The surface that this nanobody covered on a bacterial glutaredoxin consisted mainly of one helix and the loop leading into it. It mixed exposed hydrophobic side chains with positively charged arginines and a lysine.

Target sequence: MRQAEVVVYLSRSCFYCIRAKHLLHNKGVSYASIIVDSDPALWDEMEARSGRSTVPQIFIDKHPIGGFSDMAELDRQGLLNPLLFPTTD

Starting nanobody sequence: QVQLVESGGGLVQPGRSLRLSCAASGYIYSSDGMAWYRQAPGKQRELVASILSGGQTDYADSVKGRFTISRDNGKNTVYLQMNSLKPEDTAVYYCNVVDGNYWGQGTQVTVSS

Residues are numbered sequentially along each chain, without an antibody numbering scheme. At the start, the nanobody's three binding loops, CDR1, CDR2 and CDR3, gathered around target Arg12, Phe15 and Ile18, while its framework reached target His22 and Asn26. Every structure and binding outcome here came from prediction, and none was measured. Each step mutated the parent sequence, meaning the best design up to that point.

Step 1 changed serine 31 to threonine in CDR1, leucine 52 to serine in CDR2 and glycine 100 to tyrosine in CDR3. Leu52 had rested against target Ser13, Cys14 and Phe15, while Ser31 had grazed target Arg12 and Ser13, and Gly100 target Lys21. The variant was a far poorer predicted binder, with no reliable placement on the target. Losing the leucine's hydrophobic contact was a plausible cause, though the three mutations could not be separated.

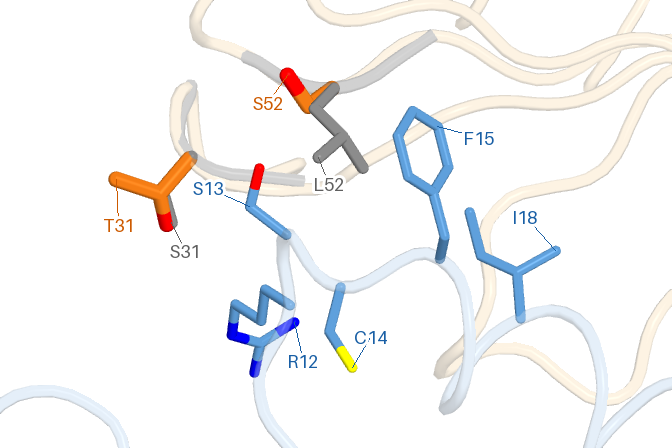
Leucine 52 to serine and serine 31 to threonine are overlaid on the parent's pose near target Arg12 and Phe15, with old side chains gray, new ones orange and target residues blue. The close-ups each come from a single predicted structure, whose polar contacts are dashed; a bond that most other predictions lack is treated as absent in the text.

Step 2 changed aspartate 99 to serine in CDR3. The aspartate had formed salt bridges with target Arg12 and Lys21 and leaned on target Ile35. The result was a better predicted binder and became the parent sequence. Ser99 only brushed the two basic residues, but hydrogen bonds appeared from binder Arg45 to target His25 and from the binder's Gly100 backbone to target Lys21, while binder Ser50 left target Ile18. Salt bridges must repay the cost of stripping water from their charges, and these may not have done so.

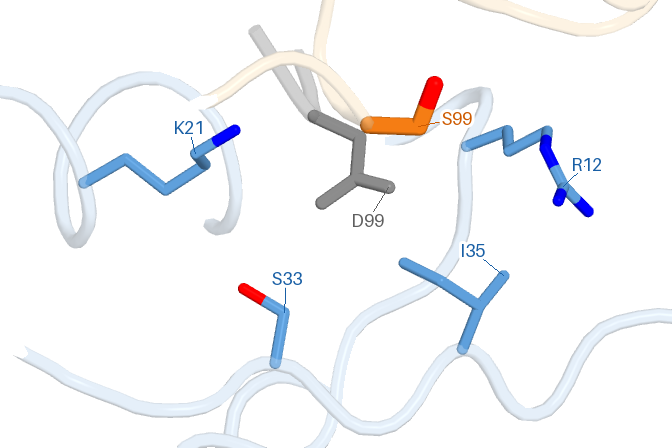
Aspartate 99 to serine is shown with target Arg12, Lys21 and Ile35.

Step 3 combined aspartate 32 to glutamine, valine 98 to glutamine and serine 99 back to aspartate. Asp32, in CDR1, had paired with the charge of target Arg12. Val98, beside the lightly engaged Ser99, had contacted target Arg12 and Ile18 and hydrogen-bonded through its backbone to target Lys21. This was a much poorer predicted binder that found no dependable pose. The drop exceeded a simple reversal of step 2, suggesting that at least one glutamine contributed.

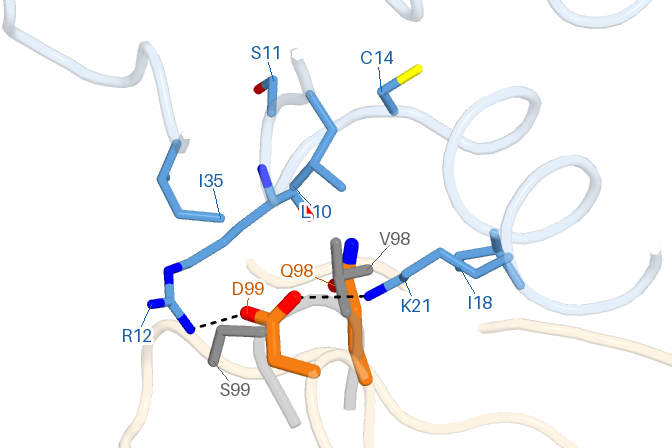
Valine 98 to glutamine and serine 99 to aspartate appear with target Arg12, Ile18 and Lys21.

Step 4 changed serine 99 to lysine, at the fringe of target Arg12 and Lys21. It gave a far poorer predicted binder, and the complex could not be modelled with confidence. A long, positive side chain would probably have been repelled by those two residues.

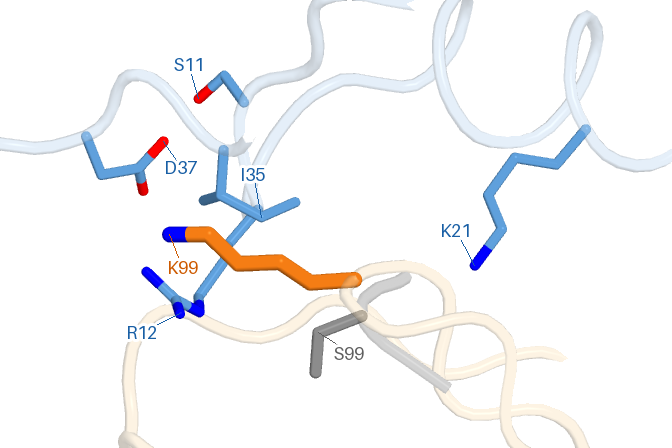
Serine 99 to lysine is overlaid on the parent's pose beside target Arg12 and Lys21.

Step 5 changed glycine 33 to asparagine in CDR1, where the glycine had shared a backbone-to-backbone hydrogen bond with target Arg12. A much poorer predicted binder resulted, without a settled orientation. Glycine allows close approach and unusual backbone angles, and a side chain may have interfered with either.

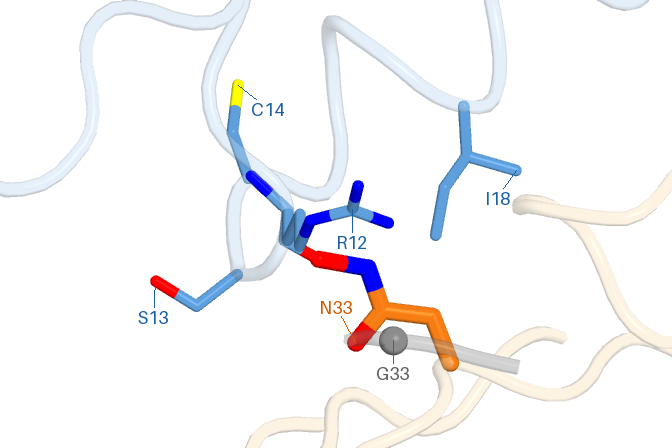
Glycine 33 to asparagine is shown near target Arg12, Ser13 and Cys14.

In step 6, leucine 52 to phenylalanine altered the side chain lying across target Ser13, Cys14 and Phe15. The variant was a far poorer predicted binder and had no trustworthy pose. Both residues are hydrophobic, so the likelier problem was the ring's size and rigid shape.

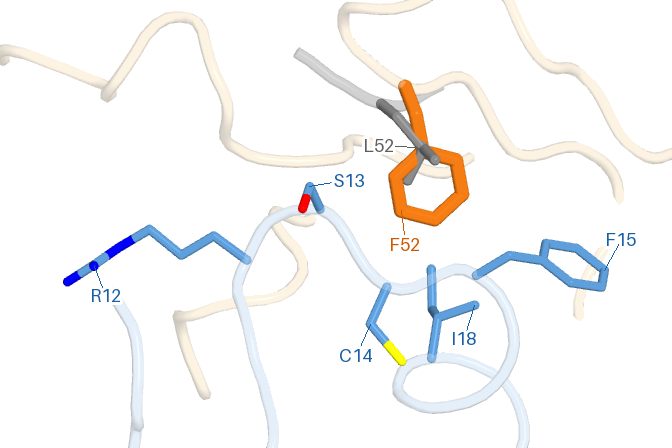
Leucine 52 to phenylalanine appears beside target Ser13, Cys14 and Phe15.

Step 7 brought together serine 50 to alanine, valine 98 to lysine and glycine 100 to tyrosine. Ser50, in CDR2, had touched target Phe15, Val98 had lain against target Arg12 and Ile18, and the backbones of Val98 and Gly100 had bonded to target Lys21. The combination was a much poorer predicted binder, with no convincing complex. Lysine looked ill suited to this hydrophobic and basic patch, but its effect was not isolated.

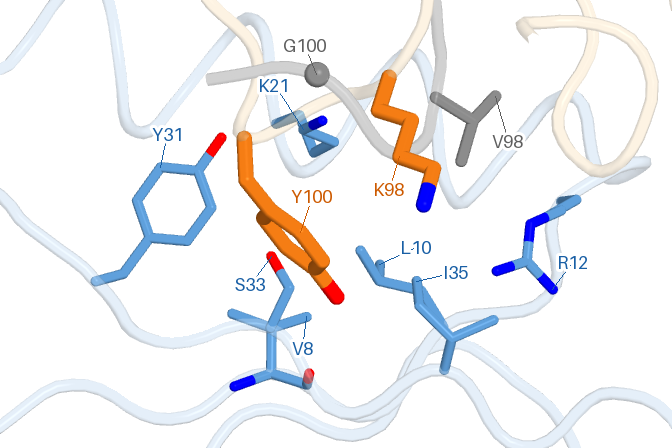
Valine 98 to lysine and glycine 100 to tyrosine are overlaid on the parent's pose near target Arg12, Lys21 and Tyr31.

Step 8 changed leucine 52 to alanine, shortening the side chain that met target Ser13, Cys14 and Phe15. This was a far poorer predicted binder, and its placement was uncertain. Alanine probably could not span that surface. Together with step 6, this suggested a site with a narrow tolerance for size.

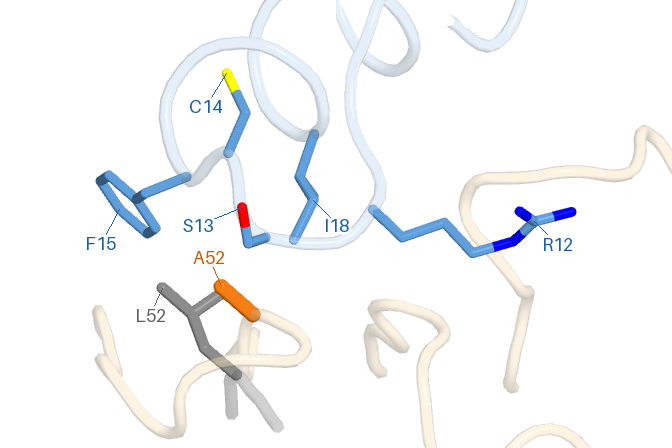
Leucine 52 to alanine is shown with target Ser13, Cys14 and Phe15.

Step 9 changed serine 50 to phenylalanine, at a point of contact with target Phe15. The outcome was a much poorer predicted binder lacking a reliable pose. Aromatic rings can stack favorably, but a space filled by serine may have had no room for one.

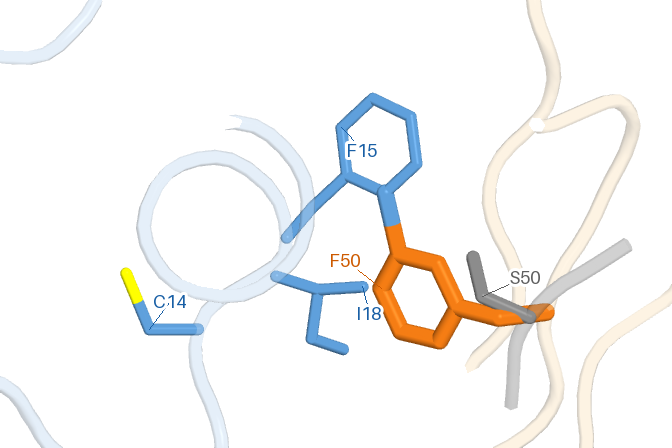
Serine 50 to phenylalanine appears with target Cys14, Phe15 and Ile18.

Step 10 changed serine 31 to glutamate, where the serine had made glancing contact with target Arg12, Ser13 and Asp37. This was a better predicted binder, so Glu31 joined Ser99 in the parent sequence. The glutamate only skimmed target Arg12, and binder Trp103 lost contact with target His25. The contacts did not explain the gain, although longer-range attraction to the basic surface was possible.

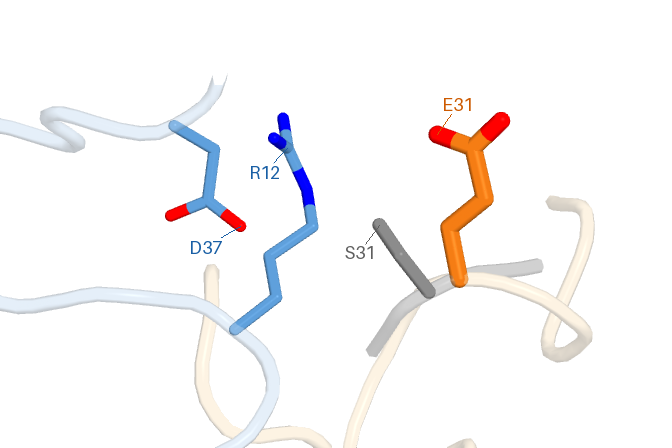
Serine 31 to glutamate is shown near target Arg12 and Asp37.

Step 11 changed alanine 35 to serine in CDR1, with valine 97 to lysine and asparagine 101 to phenylalanine in CDR3. Ala35 had grazed target Ile18, the Val97 backbone had bonded to target Lys21, and Asn101 had brushed target Lys21 and Tyr31. The variant was a poorer predicted binder. Ser35 kept its faint contact, but Lys97 lacked the hydrogen bond, Phe101 found no lasting partner, and binder Ser99 lost the packing it had by then made against target Arg12. A looser CDR3 may have been responsible, with no single mutation identifiable as the cause.

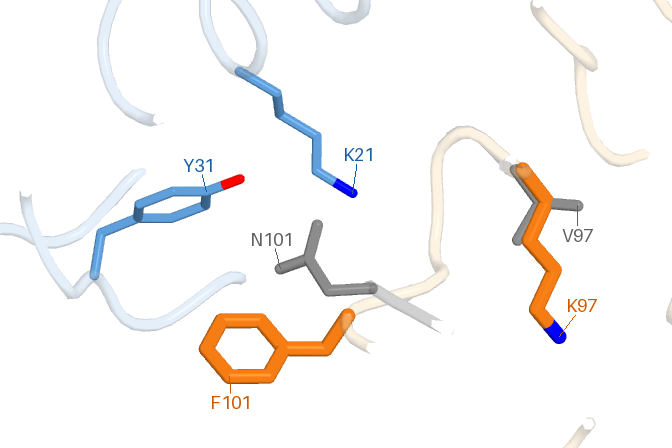
Valine 97 to lysine and asparagine 101 to phenylalanine appear with target Lys21 and Tyr31.

In step 12, serine 99 to glycine removed the side chain resting on target Arg12. It produced a far poorer predicted binder that could not be placed confidently. Glycine may have both given up the contact and made the loop too flexible, so step 2 had not simply shown that smaller was better.

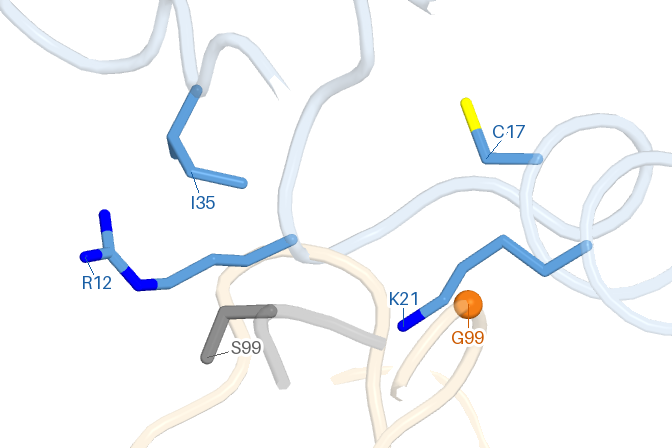
Serine 99 to glycine is overlaid on the parent's pose near target Arg12, Cys17 and Lys21.

Step 13 changed glycine 33 to glutamine, at the backbone hydrogen bond with target Arg12. This was a much poorer predicted binder, with no well-defined pose. The longer, more flexible amide fared as asparagine had, consistent with a lack of space.

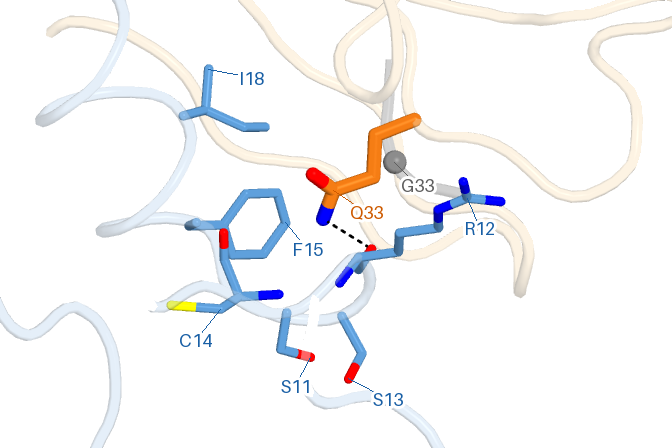
Glycine 33 to glutamine is shown with target Arg12, Ser13 and Ile18.

Step 14 combined leucine 52 to isoleucine, aspartate 58 to asparagine and asparagine 101 to leucine. In CDR2, Leu52 had covered target Ser13, Cys14 and Phe15, and Asp58 had touched that same phenylalanine. Asn101 had lain just within reach of target Lys21 and Tyr31. A poorer predicted binder emerged. Ile52 kept Ser13 and Phe15 but missed Cys14, Asn58 stayed on Phe15, and Leu101 made no consistent contact. Binder Arg45 and Ser99 also lost packing against target His22 and Arg12, respectively. Several small losses may have added up.

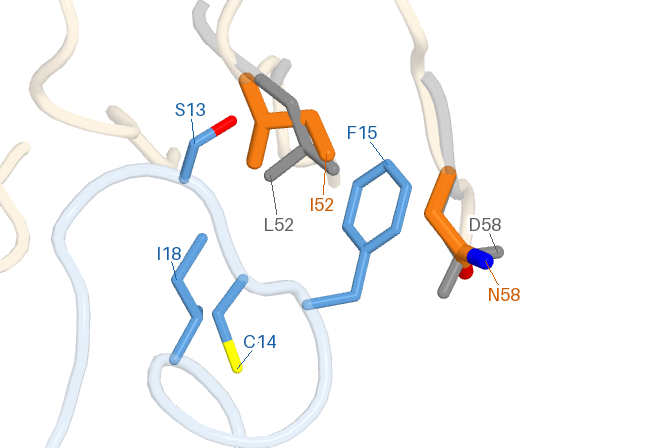
Leucine 52 to isoleucine and aspartate 58 to asparagine appear beside target Ser13, Cys14 and Phe15.

Step 15 changed glycine 33 to valine, again where the backbone met target Arg12. The variant was a far poorer predicted binder, with no credible docking arrangement. Polar and hydrophobic replacements had now fared alike, pointing to crowding or backbone geometry more than polarity.

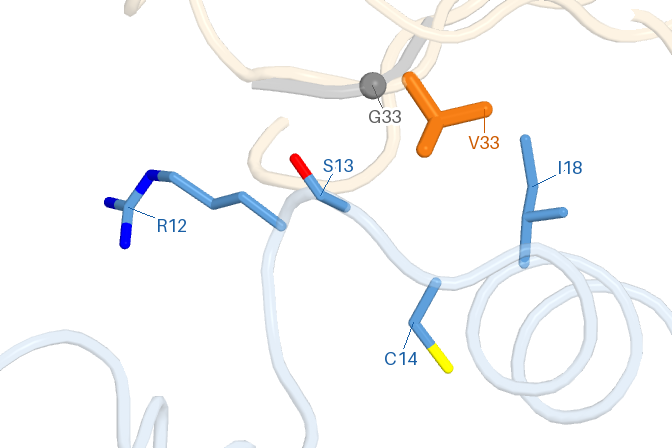
Glycine 33 to valine is shown near target Arg12, Cys14 and Ile18.

Step 16 changed valine 98 to isoleucine, adding one carbon to a residue that touched target Arg12 and Ile18 and bonded through its backbone to target Lys21. It was about as good a predicted binder, and the parent sequence kept valine. Ile98 preserved those contacts and reached target Cys14, while binder Ser53 lost a hydrogen bond to target Ser13. The gain and loss may have cancelled.

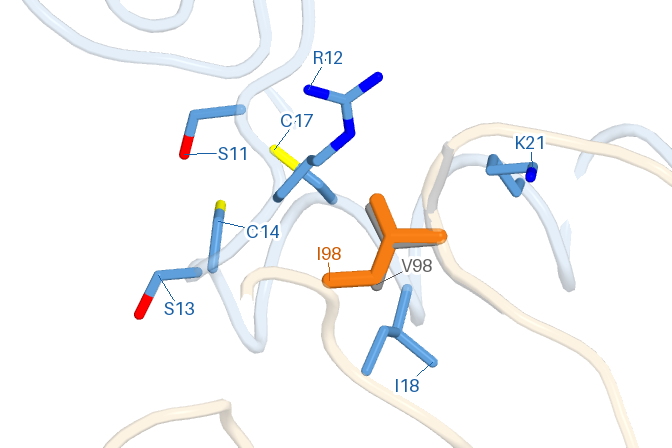
Valine 98 to isoleucine appears with target Arg12, Cys14, Ile18 and Lys21.

Step 17 changed glutamine 56 to glutamate in CDR2, along with serine 99 to tryptophan and asparagine 101 to aspartate. Gln56 had leaned on target Phe15 and Ser99 on target Arg12, while Asn101 had skimmed target Lys21 and Tyr31. This was a better predicted binder, and all three mutations entered the parent sequence.

Trp99 spread across target Leu10, Arg12, Cys17, Ile18 and Lys21 and hydrogen-bonded to the Arg12 backbone. Asp101 formed a salt bridge with target Lys21, and Glu56 remained on target Phe15. Tryptophan can lie along the hydrocarbon stems of arginine and lysine, so its packing and the new charge pair plausibly helped, though neither was tested alone. There were apparent costs: binder Asp32 lost its packing and Gly33 its hydrogen bond with target Arg12, binder Arg45 stopped packing against target His22, and binder Glu31 came near the like charge of target Asp37.

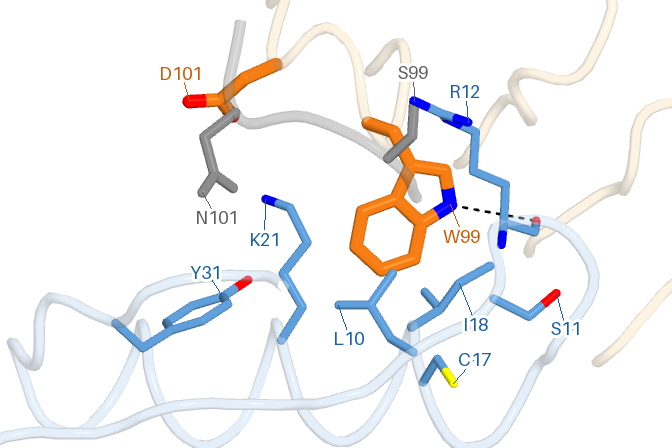
Serine 99 to tryptophan and asparagine 101 to aspartate are shown with target Leu10, Arg12, Cys17, Ile18 and Lys21.

Step 18 changed valine 98 to leucine, where the valine now rested on target Ile18 alone. The result was a far poorer predicted binder. Leu98 kept that contact and gained a backbone hydrogen bond to target Lys21. Target Arg12 gained a salt bridge with binder Asp32 but lost the packing of binder Tyr29, and binder Glu31 was no longer close to target Asp37. These mixed changes did not account for so large a drop.

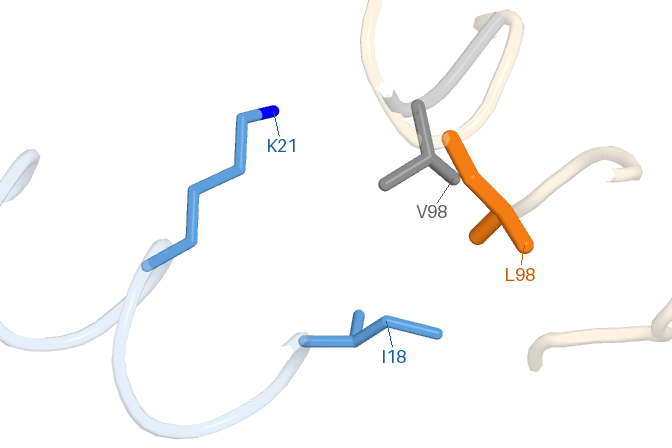
Valine 98 to leucine appears beside target Ile18 and Lys21.

The best design overall came from step 17 and differed from the start by Glu31, Glu56, Trp99 and Asp101. It was a far better predicted binder than the starting nanobody, although its modelled interface was only moderately confident.

Final sequence: QVQLVESGGGLVQPGRSLRLSCAASGYIYSEDGMAWYRQAPGKQRELVASILSGGETDYADSVKGRFTISRDNGKNTVYLQMNSLKPEDTAVYYCNVVWGDYWGQGTQVTVSS

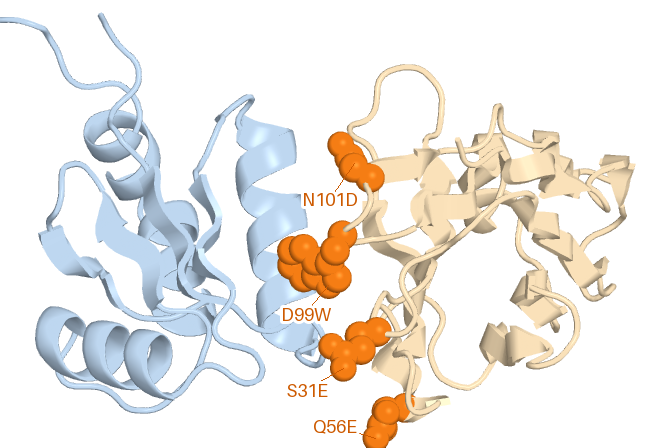
The whole final complex is shown with the target pale blue, the binder pale orange and the side chains that differ from the start as orange spheres.

Against this target, the predictions favored closely fitted hydrophobic contacts bordered by acidic residues. In CDR3, that meant valine at 98 against target Ile18, with the similarly branched isoleucine tolerated when tried. It also meant tryptophan at 99, reaching from target Leu10 to Lys21, and aspartate at 101, pairing with that lysine, both supported only as part of a combination. In CDR2, the best design surrounded target Phe15 with Leu52, Glu56 and Asp58, the last also pairing with target Arg19. CDR1 supplied Tyr29 against target Arg12 and did better with glutamate than serine at 31. The framework's Tyr37, Gln44, Arg45 and Leu47, never mutated, held the helix around target His22 and Asn26.

The predictions disfavored replacing binder Gly33, placing a bulky ring at 50, making 52 much larger or smaller, using leucine at 98 beside Trp99, and putting lysine or glycine at 99. Every variant that added a lysine to CDR3 was a poorer predicted binder, as might be expected opposite target Arg12 and Lys21.